# A minibinder against the loop surface of a PPPDE domain

The surface covered by the binder consists of two loops and the adjoining end of a strand in a PPPDE domain-containing protein from Herpotrichiellaceae. It is largely nonpolar, although its backbone and a tyrosine hydroxyl offer partners for hydrogen bonds. The binder is a helical minibinder of 66 residues. All structures and binding outcomes described here are computed, and none is measured in the laboratory.

Target sequence: MATYNVYIAEYISMPIFHNLLYIEFEPGKGRMYHVTGGHNVGWQYETREKDKIDDSIQFYGKHPKGTIAGADLQKVDQICRTVPMPRNQVLYGVPRNKDCRHWVLDALAKMEQQGVFKPSK

Starting design: MEEQVQHLFDKLVKKAKEPGRVEDFFNSARKKLDKVKPSSYEELYNLLLQLAKEFFPEDLKDPNFV

Computed backbone of the complex, before any changes:
Amino acid sequence: MATYNVYIAEYISMPIFHNLLYIEFEPGKGRMYHVTGGHNVGWQYETREKDKIDDSIQFYGKHPKGTIAGADLQKVDQICRTVPMPRNQVLYGVPRNKDCRHWVLDALAKMEQQGVFKPSK
Amino acid sequence: MEEQVQHLFDKLVKKAKEPGRVEDFFNSARKKLDKVKPSSYEELYNLLLQLAKEFFPEDLKDPNFV
Repeated sequence: MATYNVYIAEYISMPIFHNLLYIEFEPGKGRMYHVTGGHNVGWQYETREKDKIDDSIQFYGKHPKGTIAGADLQKVDQICRTVPMPRNQVLYGVPRNKDCRHWVLDALAKMEQQGVFKPSK
Repeated sequence: MEEQVQHLFDKLVKKAKEPGRVEDFFNSARKKLDKVKPSSYEELYNLLLQLAKEFFPEDLKDPNFV
């Protein structure tokens, strides 16, 4: 049974790096899952195939997070579409603004909860 | 400080549109990020000033550029 490595990938952006979920099918080929835009223009979920992620001009690095079985791969997009967009919120009187970084962590957590994602550690 | 970092970054990326200059700009940015490992917006801003000095020293003579 094939398993694929799951990463959080970072792209150089300011004031924070852009984060996305990256699942690698073979060296240098995989699929990206992320939210783009922002609070002012609205967040949008996007997914696309990516060749040679290391060659992207703004790519900073990818951080291994675990694995997914190939049999579960088609579930990733379905689950990602159920993950709420990042929202500004107030918790206990303190503003807590969320962005693409929080979305990626929420997506990983939801995939783990549904038995799709196997964290390493 | 967060907004100042974003504004300067966007300005520098816009200036680096020339072929090869965008690639050199981000290669230098990557090296500086790896070396400095900034932990604050002030350190990020100072890193961006170093990039501006490296790639656009004449533009830094304009006080409105940064």

On the target, the first loop carries I12, S13, M14, P15, I16 and F17, while the second runs from S56 to F59 and leads into Y60 on the strand. Binder helices 1 and 3 lie against the first loop, and helix 2 reaches across both loops to Y60. Each design below adds one mutation to the best design so far, initially the starting design, and is compared with it.

## Helices 1 and 2 against the target loops

F26M replaces a phenylalanine of binder helix 2 that rests against target I12, I57 and Q58. If tested, this design should come out far behind the starting design. No reliable bound arrangement is predicted for it. Methionine is nonpolar but narrow and flexible, and it probably cannot bridge the two loops as a flat ring does.

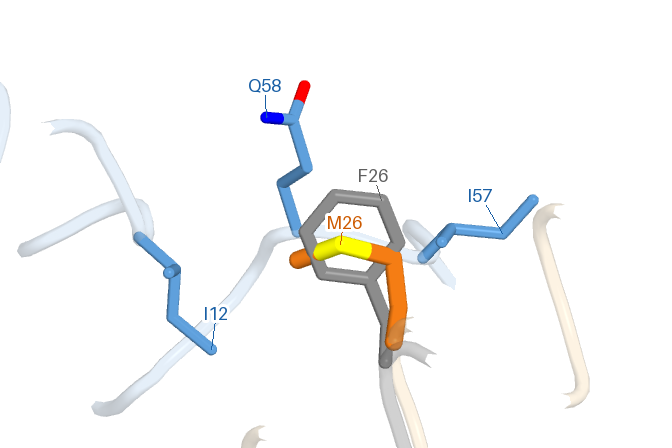
F26M beside target I12, I57 and Q58, with the old side chain in gray, the new one in orange and the target residues in blue. Throughout, dashed lines are the polar contacts of just the one model drawn; only those that persist from model to model count as bonds in the text.

V5M lengthens a side chain of binder helix 1 that touches target M14 and P15. Upon this mutation, the complex is predicted to form less readily. M5 still reaches P15 but loses M14, and the neighbouring binder residue Q6 also loses its contact with P15. The longer side chain may disturb the close fit of the helix against the loop.

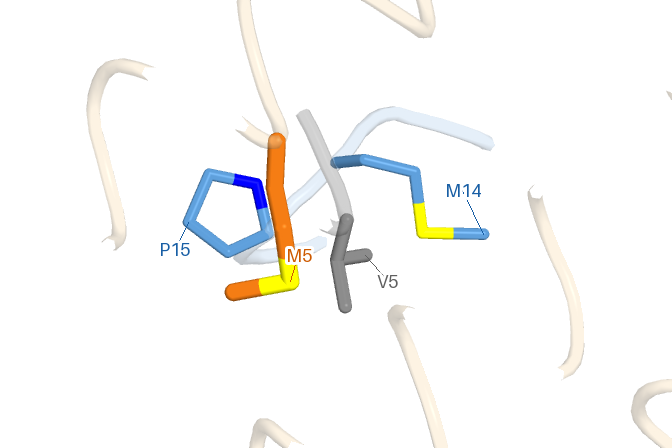
V5M with target M14 and P15.

R30F alters an arginine of binder helix 2 that donates hydrogen bonds to the backbone of target I57 and F59 and lies against Y60. With this mutation, the binder is expected to hold the target far less strongly. Its position on the target becomes uncertain, plausibly because a phenyl ring offers bulk but no donor for the backbone carbonyls.

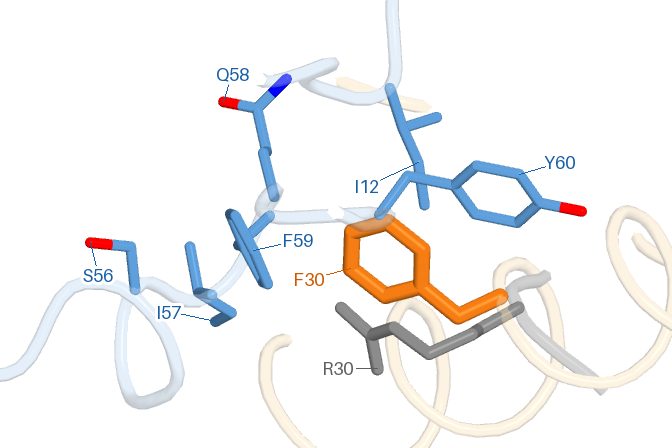
R30F laid onto the earlier design's pose, near target I57, F59 and Y60.

F9S removes the ring with which binder helix 1 covers target I12, S13 and M14. The mutation seems to hurt predicted binding severely, and no well-defined complex emerges. Serine is small and polar, so it probably leaves this stretch of the first loop uncovered.

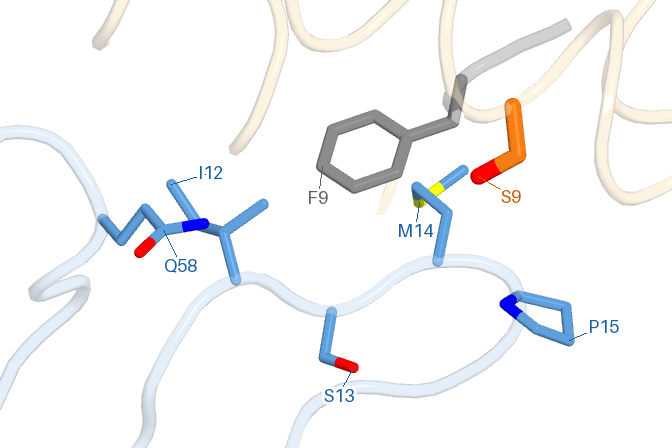
F9S with target I12, S13 and M14.

F26L places a branched aliphatic side chain where the binder's ring meets target I12, I57 and Q58. In a test, it would be expected to fall far behind the starting design. The binder cannot be placed with confidence. Taken with the methionine result, this suggests that hydrophobicity alone is insufficient at position 26 and that the size and shape of the ring matter.

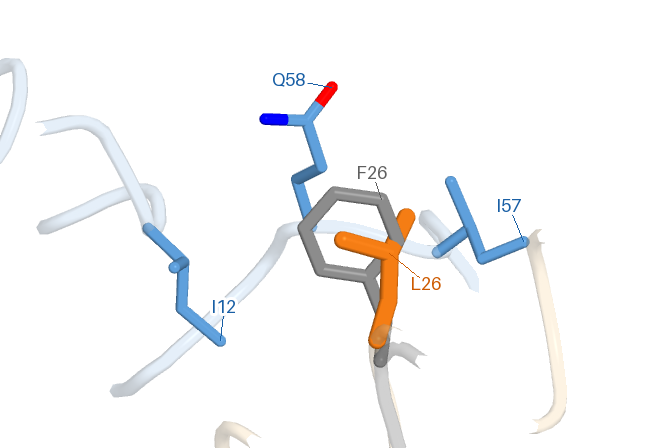
F26L laid onto the earlier design's pose, beside target I12, I57 and Q58.

F9L makes the same exchange on binder helix 1, at the phenylalanine touching target I12, S13 and M14. With leucine here, the modelled complex forms much less readily and has no dependable geometry. Leucine keeps the nonpolar character that serine lacks, but it may be too short to span the same length of loop.

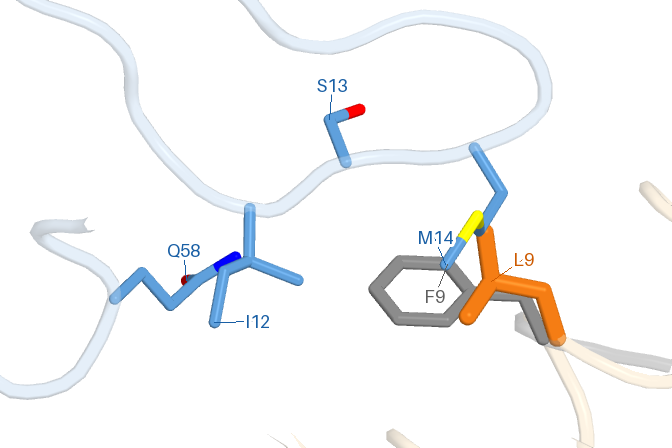
F9L laid onto the earlier design's pose, beside target I12, S13 and M14.

## Along helix 2 and the loop beyond it

D34G removes a side chain of binder helix 2 that both leans on target Y60 and forms a hydrogen bond with it. So mutated, the binder is predicted to bind far more weakly, and its placement is unresolved. Glycine has no side chain to offer Y60 and also tends to loosen helices, and either effect could account for the loss.

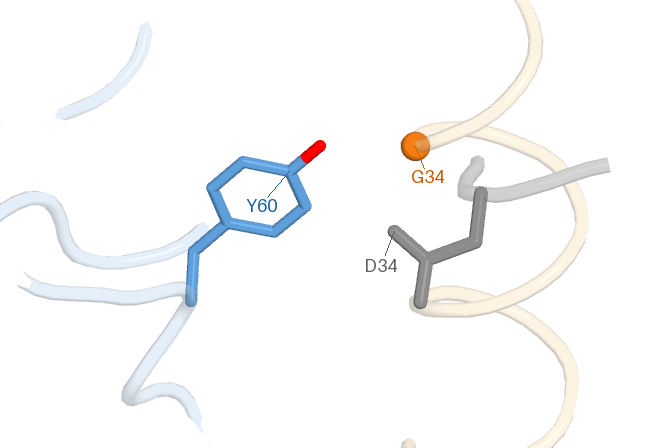
D34G with target Y60.

V22D introduces a short acidic residue at a valine of binder helix 2 that contacts target I57. In the predictions, this appears very damaging to binding, and no trustworthy bound structure is obtained. Aspartate holds its charge close to the backbone, leaving little hydrocarbon to meet an isoleucine, and its low helix propensity may add to the cost.

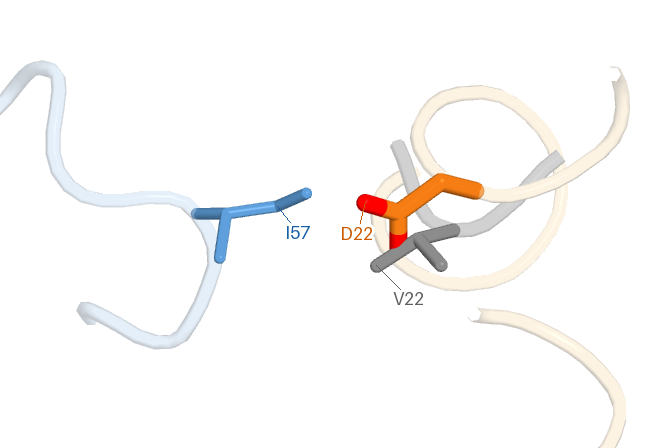
V22D laid onto the earlier design's pose, beside target I57.

S39E changes a serine in the binder loop between helices 2 and 3, where it has no consistent contact with the target. If tested, the design should trail the starting design by a wide margin. Its binding mode is uncertain, and the contacts do not explain the result. An effect on the shape of the binder's own loop is possible but unconfirmed.

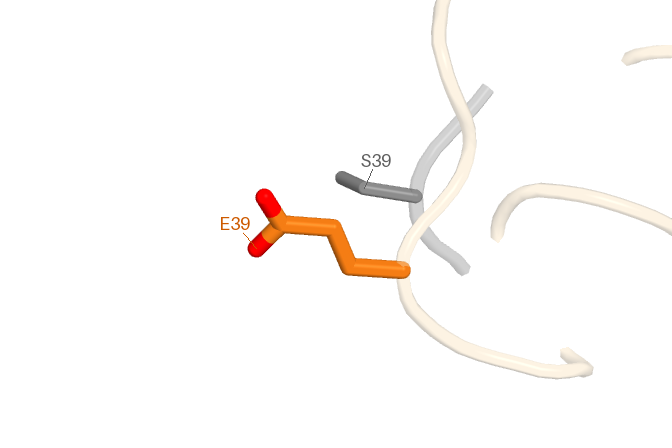
S39E, with no target residue close enough to be drawn.

R30M substitutes a long, uncharged side chain for the binder arginine that bonds to the backbone of target I57 and F59 and touches Y60. The complex is then expected to form far less readily, and no clear pose is found. Methionine approaches the reach of arginine but lacks its guanidinium group, which again points to the hydrogen bonds. The starting design remains the best design so far.

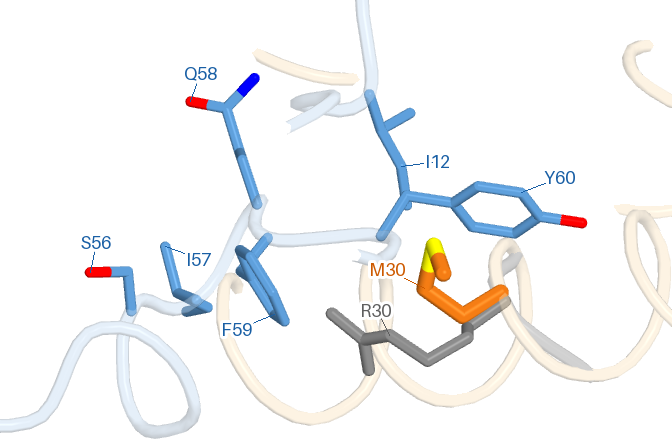
R30M laid onto the earlier design's pose, near target I57, F59 and Y60.

V22E puts glutamate in place of the binder valine that meets target I57. With this mutation, the binder is predicted to bind more strongly, and V22E is carried forward in the best design so far. E22 lies against I57 as valine did, so the contacts alone do not explain the gain. Compared with aspartate, glutamate favours a helix and has an extra methylene, which may let it touch I57 while keeping its charge in solvent. The contrast between the two acids suggests that negative charge is not in itself the difficulty with V22D.

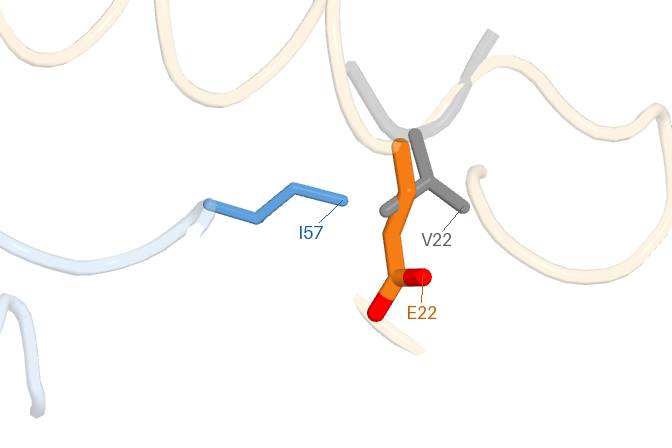
V22E with target I57.

R30L, made in the V22E design, exchanges the binder arginine that engages the backbone of target I57 and F59 and rests on Y60. It seems to weaken computed binding greatly, leaving no credible pose. Aromatic, flexible and branched nonpolar residues all fare similarly here, and the simplest inference is that none can replace the bonds from arginine to the target backbone.

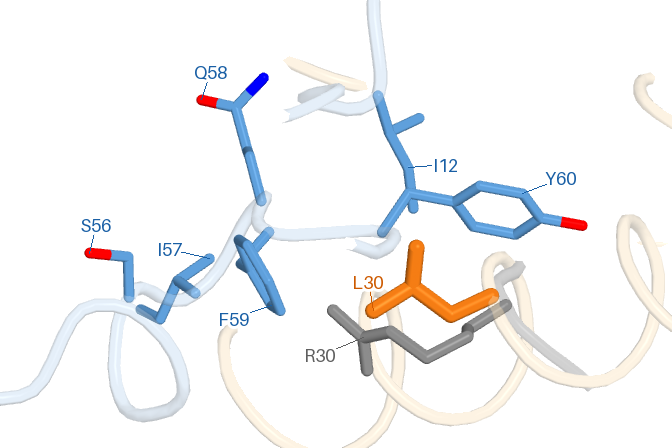
R30L laid onto the earlier design's pose, near target I57, F59 and Y60.

L33E brings a carboxylate to a leucine of binder helix 2 that sits among target I12, F17 and Y60. Put to the test, it should rank far below the best design so far. No settled arrangement of the two proteins is predicted. These nonpolar and aromatic neighbours would probably strip water from the glutamate without compensating its charge, whereas position 22 appears to leave the same residue more exposed.

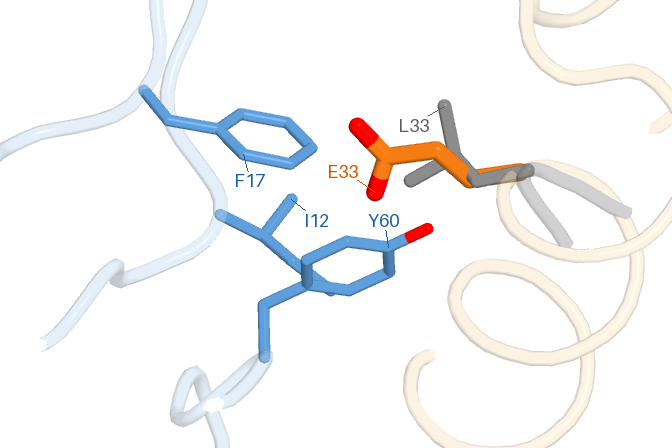
L33E laid onto the earlier design's pose, among target I12, F17 and Y60.

## The flanks at target P15 and Y60

L44Q replaces a leucine of binder helix 3 that touches target M14. Upon this mutation, the complex is predicted to form more readily, and V22E/L44Q becomes the best design so far. Q44 keeps the contact with M14, extends to P15 and forms a hydrogen bond with the P15 backbone. Binder L48 also comes into contact with M14. Glutamine probably suits this site because its methylenes can lie along the nonpolar side chains while its amide reaches a backbone carbonyl, perhaps drawing helix 3 closer to the loop.

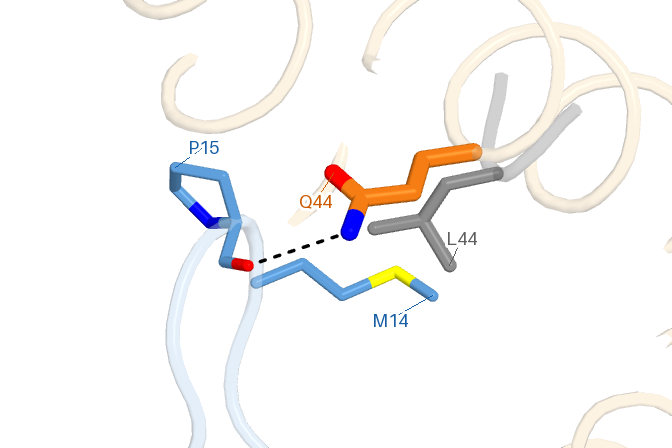
L44Q with target M14 and P15.

D34R reverses the charge of the binder aspartate that touches target Y60 and forms a hydrogen bond with it. The resulting binder is expected to bind more strongly, making V22E/L44Q/D34R the best design so far. R34 still rests against Y60, and its hydrogen bond goes to the backbone of that residue. The length of arginine may allow it to lie along the tyrosine and reach the strand backbone at once. Read alongside D34G, this implies that the position needs a side chain able to engage Y60, but that it need not be acidic.

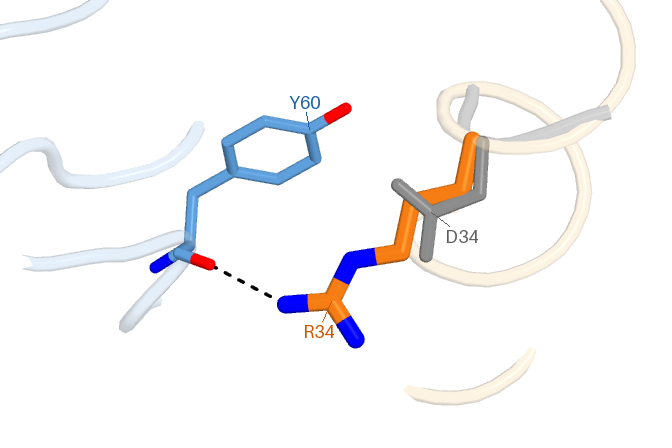
D34R with target Y60.

## Around target I57 and the first loop

E23M changes a glutamate of binder helix 2 that, in the best design so far, only grazes target I57. The mutation seems to make little difference to predicted binding and is not retained. M23 has an equally marginal contact. Binder E22, whose contact with I57 has lapsed in the best design so far, regains it without evident benefit. Position 23 probably lies too far out on the rim for a nonpolar side chain to bury much surface.

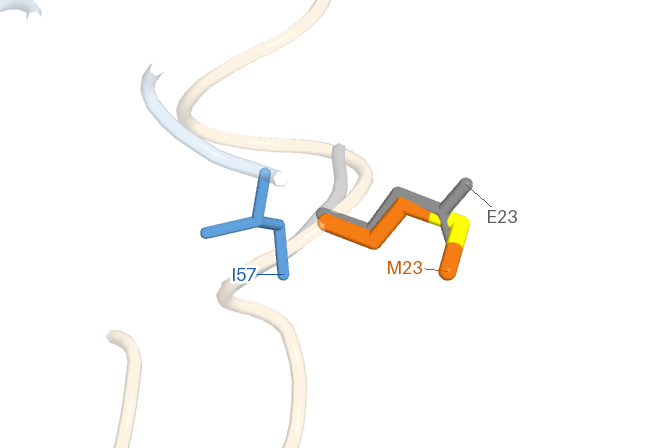
E23M with target I57.

F9H puts an imidazole in place of the binder's phenyl ring over target I12, S13 and M14. If tested, this design should finish far behind the best design so far. Its pose cannot be assigned reliably. Histidine is flat and aromatic, but also smaller and more polar. Together with serine and leucine, it suggests that this site depends on a ring that is both large and nonpolar.

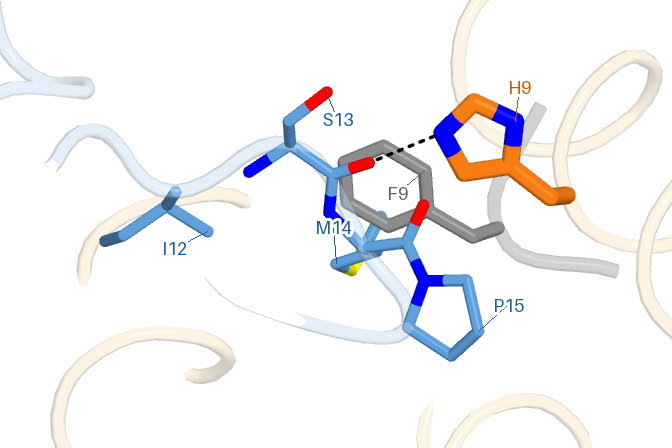
F9H with target I12, S13, M14 and P15.

F26K introduces lysine at the binder phenylalanine lodged against target I12, I57 and Q58. With this change, the computed complex forms far less readily, and no convincing structure results. Lysine lacks the ring, as methionine and leucine do, and probably pays a further penalty for bringing a charge between the target isoleucines.

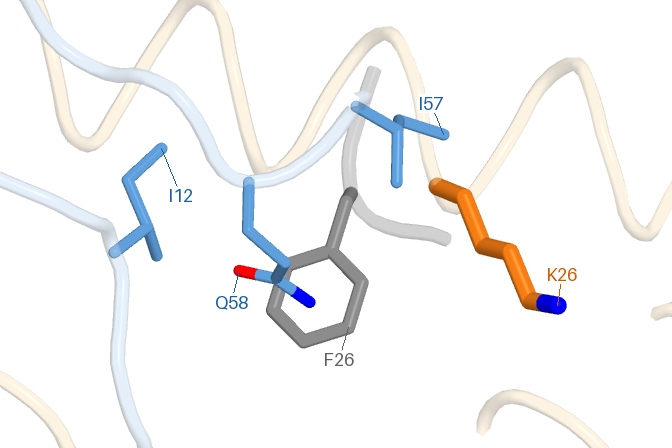
F26K with target I12, I57 and Q58.

Q6K alters a glutamine of binder helix 1 that lies beside target P15. The mutated binder is predicted to bind about as strongly as the best design so far, and the mutation is not kept. K6 preserves the contact with P15. Both residues can present methylenes to the proline ring, so the group at the tip may matter little.

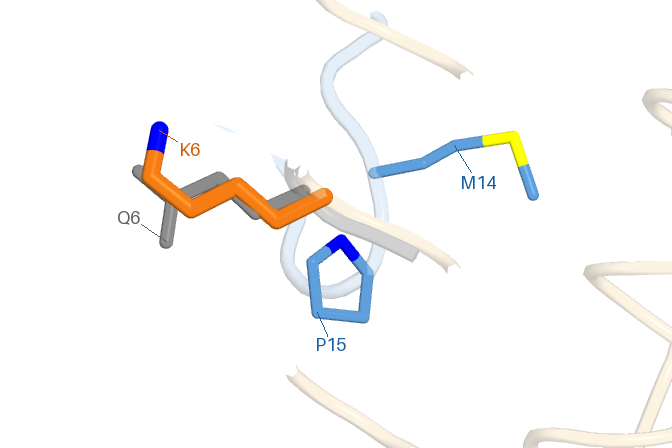
Q6K with target M14 and P15.

## The interface as a whole

The best design overall is V22E/D34R/L44Q. It is predicted to bind far better than the starting design, and its interface is modelled with confidence.

Final design: MEEQVQHLFDKLVKKAKEPGREEDFFNSARKKLRKVKPSSYEEQYNLLLQLAKEFFPEDLKDPNFV

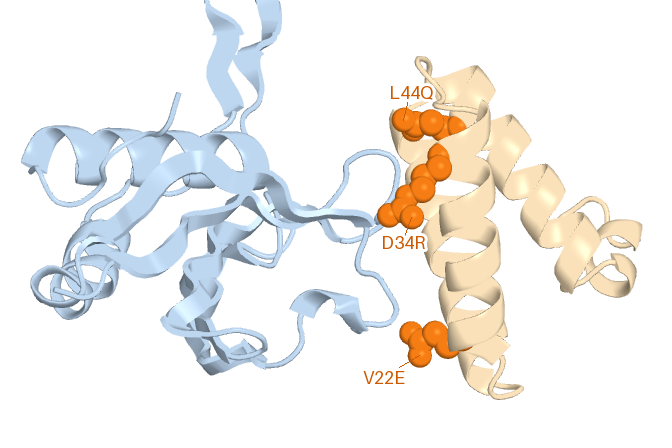
The whole final complex, with the target in pale blue, the binder in pale orange and the side chains changed by V22E/D34R/L44Q as orange spheres.

The predictions favour a binder with a nonpolar centre gathered around target I12. Binder F9 covers the first loop, F26 bridges to I57 and Q58, and L33 meets F17 and Y60. Phenylalanine is preferred to every alternative examined at positions 9 and 26. Around target M14 and P15, the compact binder V5 is preferred to methionine, while E2, Q6, Y41 and L48 complete the contact surface.

Around this centre, the predictions favour long polar side chains that lie on the target and donate hydrogen bonds to its backbone: binder R30 to I57 and F59, R34 to Y60, and Q44 to P15. Glutamate is preferred at binder position 22, although it has no steady target contact in the final complex, and positions 6 and 23 tolerate the substitutions examined. The changes to avoid in the binder are loss of either phenyl ring, a nonpolar residue at 30, a carboxylate at 33, glycine at 34, aspartate at 22 and, for reasons the contacts leave open, glutamate at 39.